Nanobody variants against a bacterial CENP-V/GFA domain-containing protein

Target, CENP-V/GFA domain-containing protein: MTLEGGCYCGTVRYAAGGTPGLKAECHCRECQYITGGGPNYFMMMPVAEFSYTRGAPARFTRDDIPNPVTREFCPKCGTHLATRIPGLPTLVLKVGGLDDPAQYGKPGTAIYLCDAQPFHMVPDGIVRFETVPGA

Starting nanobody, numbered sequentially along the chain: QVQLVESGGGVVQPGRSLRLSCAASGFRSRFSIMGWYRQAPGKQRELVASIRILNGKTNYADSVKGRFTISRDNSKNTMYLQMNSLKPEDTAVYYCAKIDPDKYIIYDYWGQGTQVTVSS

Predicted complex (target, then binder):
Amino acid sequence: MTLEGGCYCGTVRYAAGGTPGLKAECHCRECQYITGGGPNYFMMMPVAEFSYTRGAPARFTRDDIPNPVTREFCPKCGTHLATRIPGLPTLVLKVGGLDDPAQYGKPGTAIYLCDAQPFHMVPDGIVRFETVPGA
Amino acid sequence: QVQLVESGGGVVQPGRSLRLSCAASGFRSRFSIMGWYRQAPGKQRELVASIRILNGKTNYADSVKGRFTISRDNSKNTMYLQMNSLKPEDTAVYYCAKIDPDKYIIYDYWGQGTQVTVSS
Repeated sequence: MTLEGGCYCGTVRYAAGGTPGLKAECHCRECQYITGGGPNYFMMMPVAEFSYTRGAPARFTRDDIPNPVTREFCPKCGTHLATRIPGLPTLVLKVGGLDDPAQYGKPGTAIYLCDAQPFHMVPDGIVRFETVPGA
Repeated sequence: QVQLVESGGGVVQPGRSLRLSCAASGFRSRFSIMGWYRQAPGKQRELVASIRILNGKTNYADSVKGRFTISRDNSKNTMYLQMNSLKPEDTAVYYCAKIDPDKYIIYDYWGQGTQVTVSS
């Protein structure tokens, strides 16, 4: 199955194939800055089946920690689309850029609840972590 | 690179107190989460307390709220866990950790652990 999406203004578009891995909502402060205060709803998608089909994203990588992720977003409207993880064959695909976000369904896991705000409402029945699985 | 060294563990009677220390060295990020985890024999490691370096916000496991306090001394790059009213169920190896969400989980830093034993 191929998912299609892009930024709010239409400048950057993508196609994402393959089977989603982890579907999660991340409550870390970093994601709150990116989303404007909410959790980041995302799914892990194969890098090999992901491509930008129109335009190119701008990129942000922190310079104060080793091996940071790289966040990809539209240089015109600022919509965050994906996050690249060094050394992994999957990427973080952010749900907000999907043409049909309902294709996401729902997250199975909530992570970084140690950072959650009182207004973050975590659904019953999903697996919860104060930081991440295995930690 | 980053090194975390725990100290302050020991054997104590129920109801007594201990203070754990975690000395950090290496690079410093002002956005990190620093935390204390514990692992009892045969159980999974669990978060006990955490502090977000940027704003000092703390978080505690329900089982330790009101008894444990996490704090830091930025001048010494040291984090503390004050453990009061200790119970036998607090017996575990305690680990400090430095966690950066922008590094994905595989790259978090952990100490070697310090044993806390509360014997009745």

All structures described here, and all gains or losses in binding, were computed rather than measured.

1. The F27D/I53T variant was predicted to bind better than the starting design. In CDR1, F27 had rested against target I65 and P66, whereas aspartate found no lasting partner; CDR2 position 53 had none before or after. The backbone of binder F31 gained a hydrogen bond to target R62 as binder S29 lost one. CDR1 may have resettled, but the contacts did not clearly explain the gain. This variant became the reference.

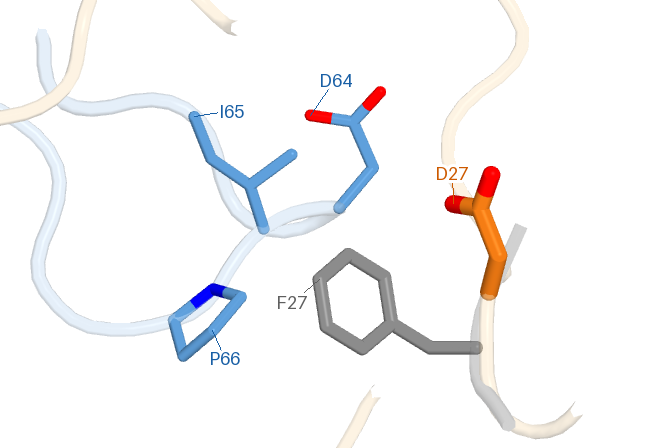
F27D beside target D64, I65 and P66, with the old side chain gray, the new one orange and target residues blue. These views use one predicted model apiece and draw its polar contacts as dashes; some don't hold up in repeat predictions, and the text doesn't count them.

2. The S29R/D102H substitutions sharply lowered predicted affinity relative to the reference, and the binder could not be placed reliably. In CDR3, D102 had formed salt bridges with target R62 and R71, which a mostly neutral histidine would not replace. In CDR1, S29 had only grazed target R62, D64 and I65, and arginine there may have added crowding or repulsion.

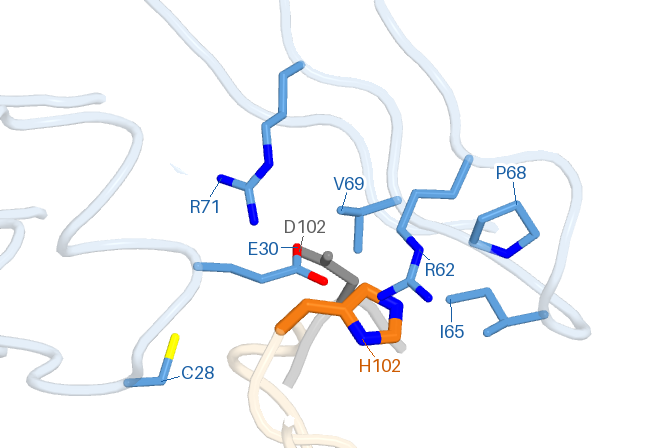
D102H with nearby target residues, including E30, R62, V69 and R71.

3. When D102G/D108T was assessed, its modelled binding was far weaker than the reference's, with no dependable complex. Of these CDR3 residues, D108 had made no stable target contact. The likelier cause was therefore glycine at 102, which removed the carboxylate facing the target arginines and may have loosened the backbone bonded to target V69.

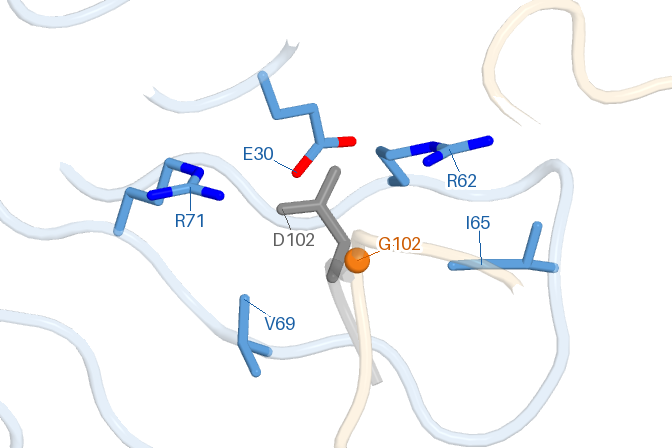
D102G with target E30, R62, I65, V69 and R71.

4. Computed binding by the S29R/D102Y variant trailed far behind that of the reference, and its placement was uncertain. Tyrosine can stack against arginine, but it lacks the charge that had paired binder D102 with target R62 and R71, and it needs more room. Its effect could not be separated from that of S29R.

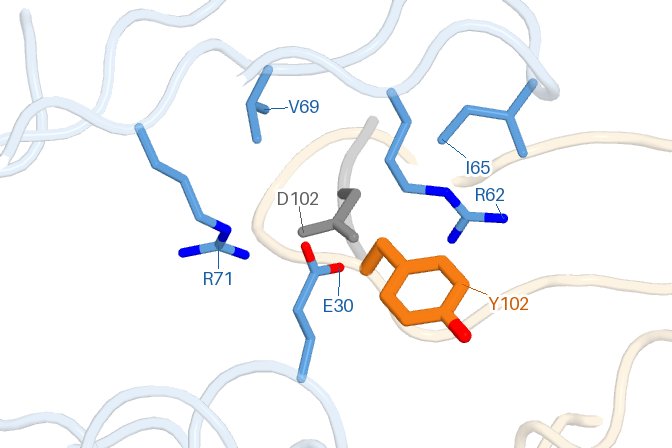
D102Y among target E30, R62, I65, V69 and R71.

5. The R52Y/Y104I variant was expected to bind far worse than the reference and gave no trustworthy bound structure. In CDR2, R52 had formed salt bridges with target E30 and D115, an acidic pair that neutral tyrosine would suit less well. In CDR3, Y104 had lain against target I85; isoleucine kept the hydrophobicity but gave up the ring and hydroxyl. Either loss could have mattered.

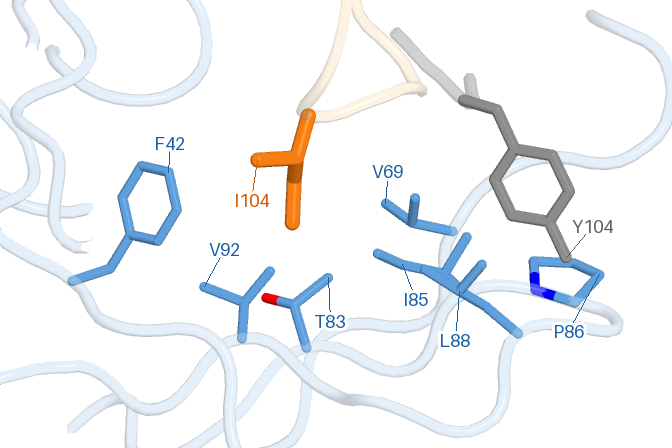
Y104I laid onto the reference's pose, near target F42, T83, I85 and V92.

6. The effect of R30L/Y107I was to raise predicted affinity. In CDR3, Y107 had lacked a steady partner, while isoleucine settled against target V132, a plausible hydrophobic gain. CDR1 position 30 only brushed target D64 with either side chain. Hydrogen bonds also appeared from binder K103 to the backbone of target P66, and from the backbone of binder Y104 to target Y112, suggesting a better-seated CDR3. Both substitutions entered the reference.

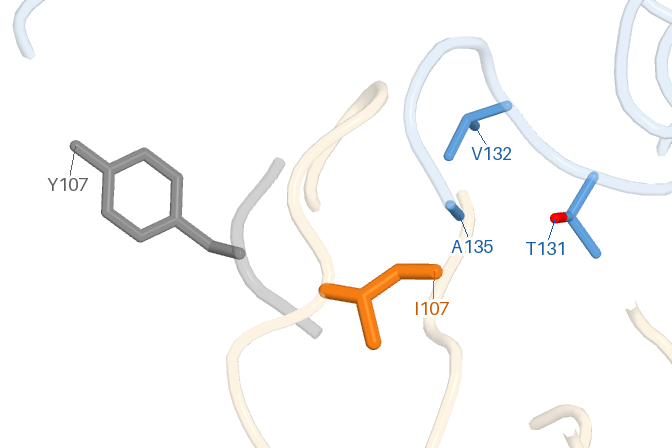
Y107I beside target T131, V132 and A135.

7. Assessed next, D100N/D102L was computed to bind much less strongly than the reference, with no reliable binding geometry. Both substitutions removed negative charge from CDR3, where D100 had touched target I65 and D102 had paired with target R62 and R71. Leucine would relieve the repulsion between binder D102 and target E30, but any such benefit was apparently outweighed.

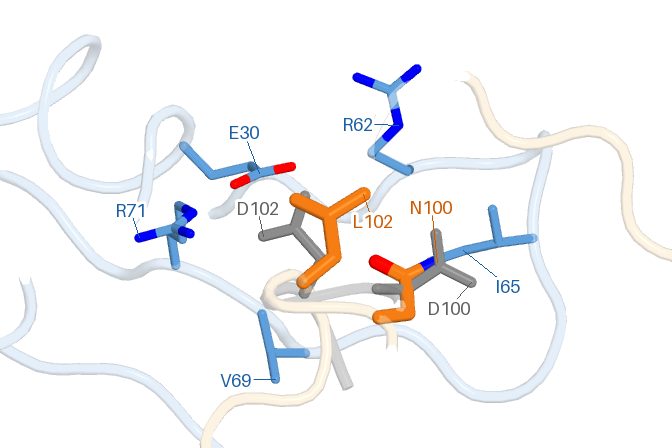
D100N/D102L with target E30, R62, I65, V69 and R71.

8. Predicted binding by the L30D/N59V variant fell far short of the reference's. In CDR2, N59 had contacted target C114 and hydrogen-bonded to target E130; valine touched both but offered the carboxylate no donor. In CDR1, aspartate lost the faint contact with target D64, perhaps through charge repulsion. Binder F31 also lost its backbone bond to target R62 and its packing against target E30 and Y33. New contacts from binder Y104 to target N40 and V92 evidently did not compensate.

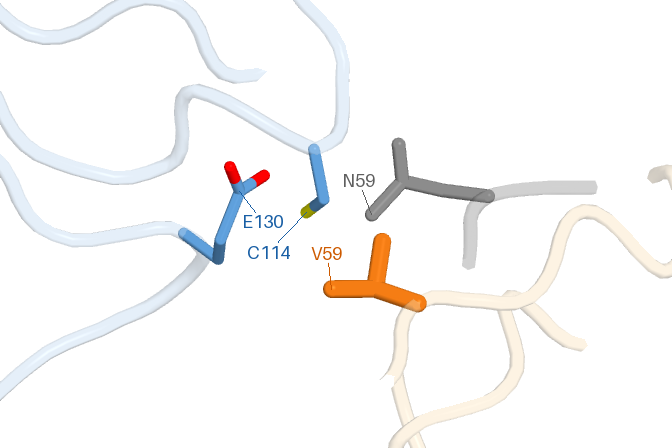
N59V beside target C114 and E130.

9. The L54E/I107F variant was modelled as binding better than the reference. In CDR3, phenylalanine kept isoleucine's contact with target V132 and also reached A135, suggesting that the larger side chain covered this nonpolar patch more fully. CDR2 position 54 made no stable contact in either form. Binder S29 and L30 gained backbone hydrogen bonds to target D64, and binder Y104 bonded to target N40. Neither substitution was tested alone, and the pair was carried forward in the new reference.

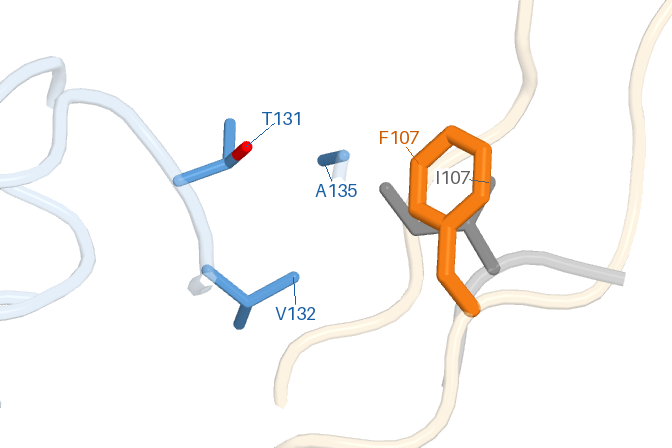
I107F beside target T131, V132 and A135.

10. Introducing L30Y/K103I greatly reduced computed affinity. In CDR1, tyrosine preserved leucine's contacts with target D64. In CDR3, isoleucine still lay against target I65 but lacked the amine with which K103 had bonded to the backbone of target P66, making it the more obvious suspect. Binder S29 also lost its bond to target D64, and binder Y104 parted from target N40 and F42, despite new hydrophobic contacts from CDR3 to target L88 and V132.

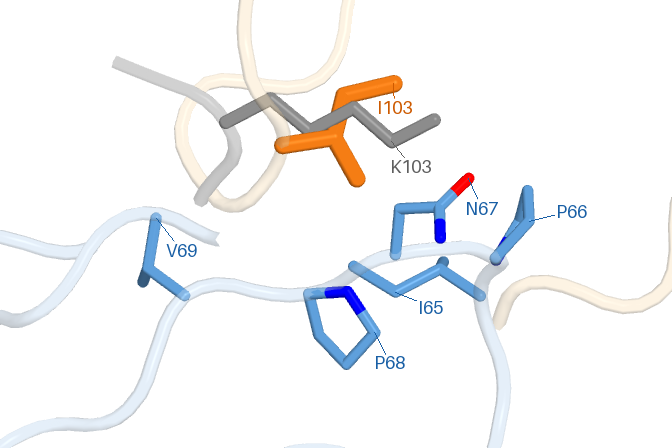
K103I along target I65, P66, N67, P68 and V69.

11. On assessment, P101R/Y104L had much weaker predicted binding than the reference and no well-defined position on the target. In CDR3, P101 had fitted against target C28, E30 and Y112, where a long arginine might neither fit nor hold the loop's shape. Binder Y104 had by now packed against target C31, F42, T83 and V92 and hydrogen-bonded to N40 and R71, a combination beyond leucine's shorter, nonpolar side chain.

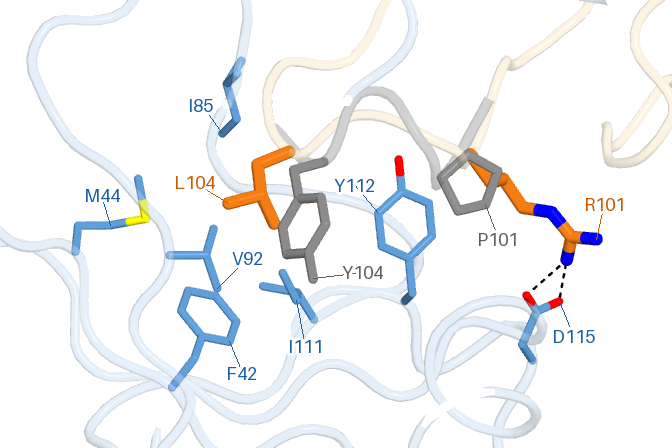
P101R/Y104L with target residues including F42, V92, Y112 and D115.

12. Modelled binding by the K103V/I105V variant trailed that of the reference. Like isoleucine before it, valine at CDR3 position 103 kept contact with target I65 but lost the bond to the P66 backbone, supporting a role for the lysine amine. Shortening binder I105 removed its marginal contacts with target L22 and V132. Binder D100 gained a salt bridge to target R62 but approached the like-charged target E30, while binder S29 and Y104 again lost contacts.

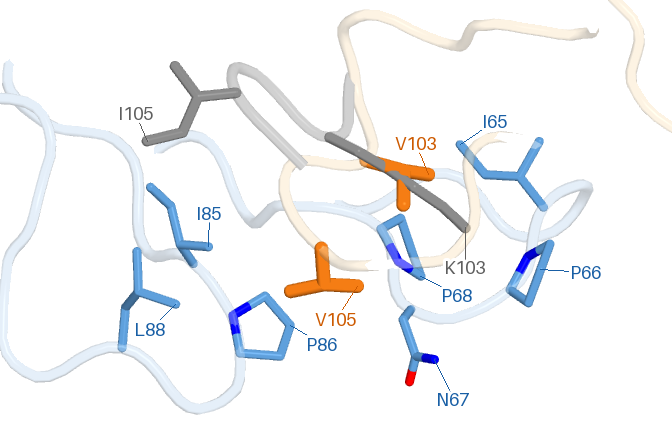
K103V/I105V with target residues including I65, P66, I85 and L88.

13. The F31D/I99F variant was predicted to bind much worse than the reference, and no credible complex emerged. In CDR1, F31 had bonded to target R62 through its backbone, which aspartate could in principle retain. In CDR3, I99 had leaned on target Y112, where phenylalanine may have been too bulky. The contacts did not settle which substitution was responsible.

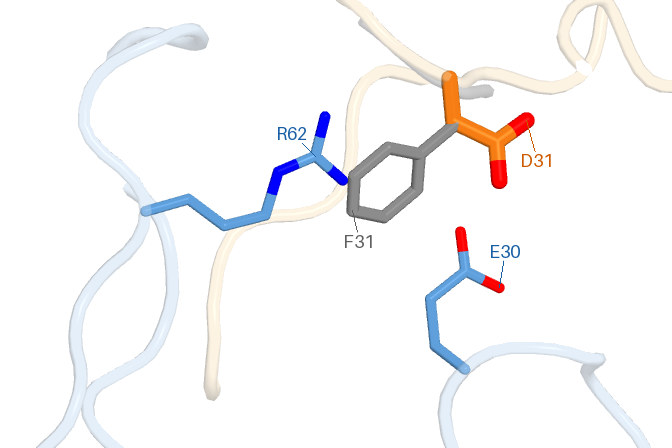
F31D laid onto the reference's pose, beside target E30 and R62.

14. Together, R52Y/Y104F cut expected affinity steeply and left the binding mode unresolved. Phenylalanine kept the ring at binder position 104 but lacked the hydroxyl for target N40 and R71. Because R52Y again removed the charge facing target E30 and D115, the result did not establish what that hydroxyl alone was worth.

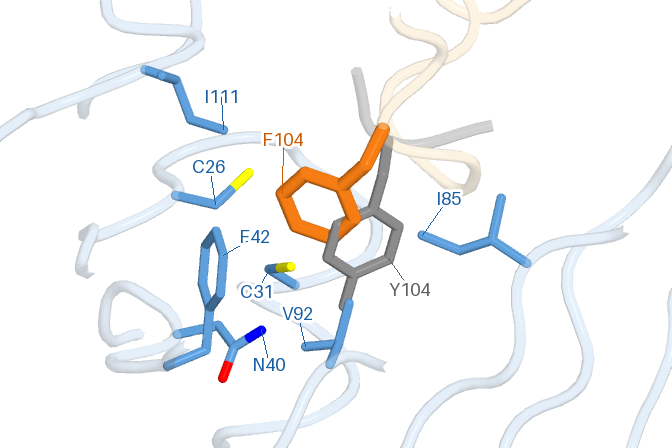
Y104F with target residues including C31, N40, F42 and V92.

15. When S29G/Y104K was evaluated, it was computed to bind far less strongly than the reference, with no convincing placement. Binder S29 had bonded to target D64 backbone to backbone, which glycine could still do, though with a more flexible CDR1. Lysine at 104 seemed the larger liability, since it would put positive charge into a largely hydrophobic site beside target R71.

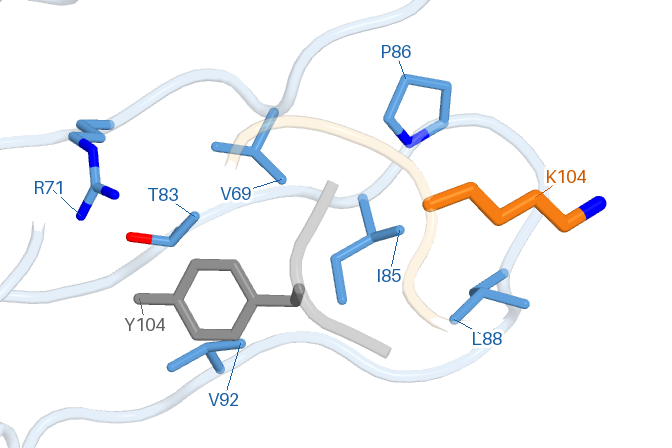
Y104K laid onto the reference's pose, near target R71, T83, I85 and V92.

16. Predicted binding by the S50F/I105S variant lagged far behind the reference's. In CDR2, S50 had scarcely reached target C114, while phenylalanine pressed against C114 and T131. That bulk may have displaced binder N59, which exchanged its hydrogen bond to target E130 for one to the C114 backbone. In CDR3, serine lost the light contacts of I105, and Y104 gained target L88 but lost N40 and F42.

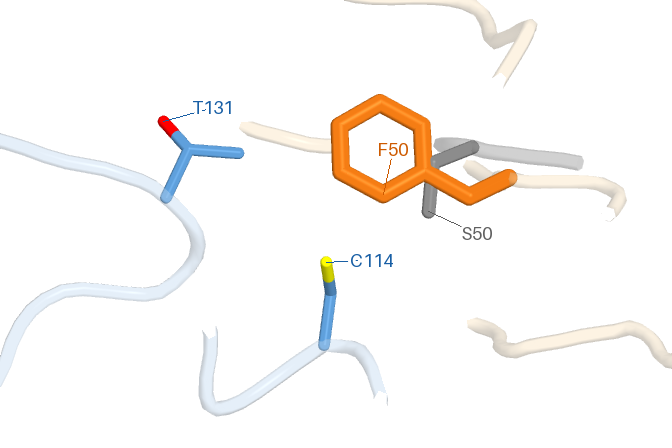
S50F beside target C114 and T131.

The best design overall was variant 9, carrying F27D/R30L/I53T/L54E/Y107F relative to the start. It was predicted to bind far better than the starting nanobody, with a confidently modelled interface.

Final sequence: QVQLVESGGGVVQPGRSLRLSCAASGDRSLFSIMGWYRQAPGKQRELVASIRTENGKTNYADSVKGRFTISRDNSKNTMYLQMNSLKPEDTAVYYCAKIDPDKYIIFDYWGQGTQVTVSS

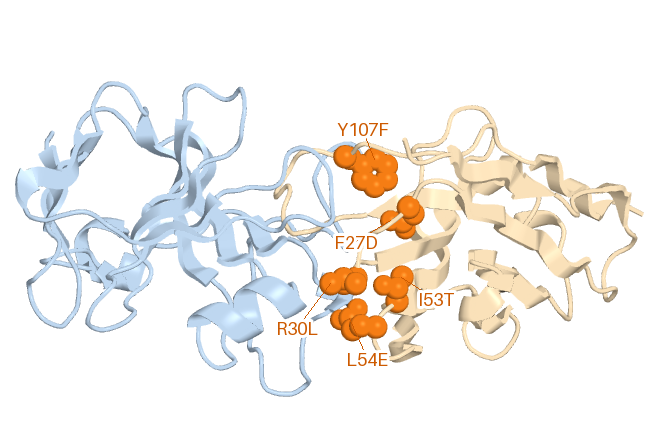
The whole final complex, with the target pale blue, the binder pale orange and side chains that differ from the start as orange spheres.

For this target, the predictions favored an interface centered on the binder's CDR3: compact proline at 101, aspartate at 102 facing target R62 and R71, lysine at 103 reaching the target P66 backbone, and tyrosine at 104 combining hydrophobic packing with hydrogen bonds. A hydrophobic residue at binder 107, phenylalanine in the best design, suited target V132 and A135. In CDR2, they favored positive R52 for target E30 and D115, and the donor N59 for target E130. CDR1 held target R62 and D64 mainly through its backbone, while binder I33 and I99 met target Y112, and framework Y37, R45, L47 and W110 covered the target's C-terminal stretch.

The predictions argued against removing the charge at binder 52 or 102, making 59 or 103 aliphatic, replacing Y104, or adding bulk at 50, 99 or 101. Since every variant paired two substitutions, these preferences remained inferences, best supported where different replacements agreed, as at 102, 103 and 104.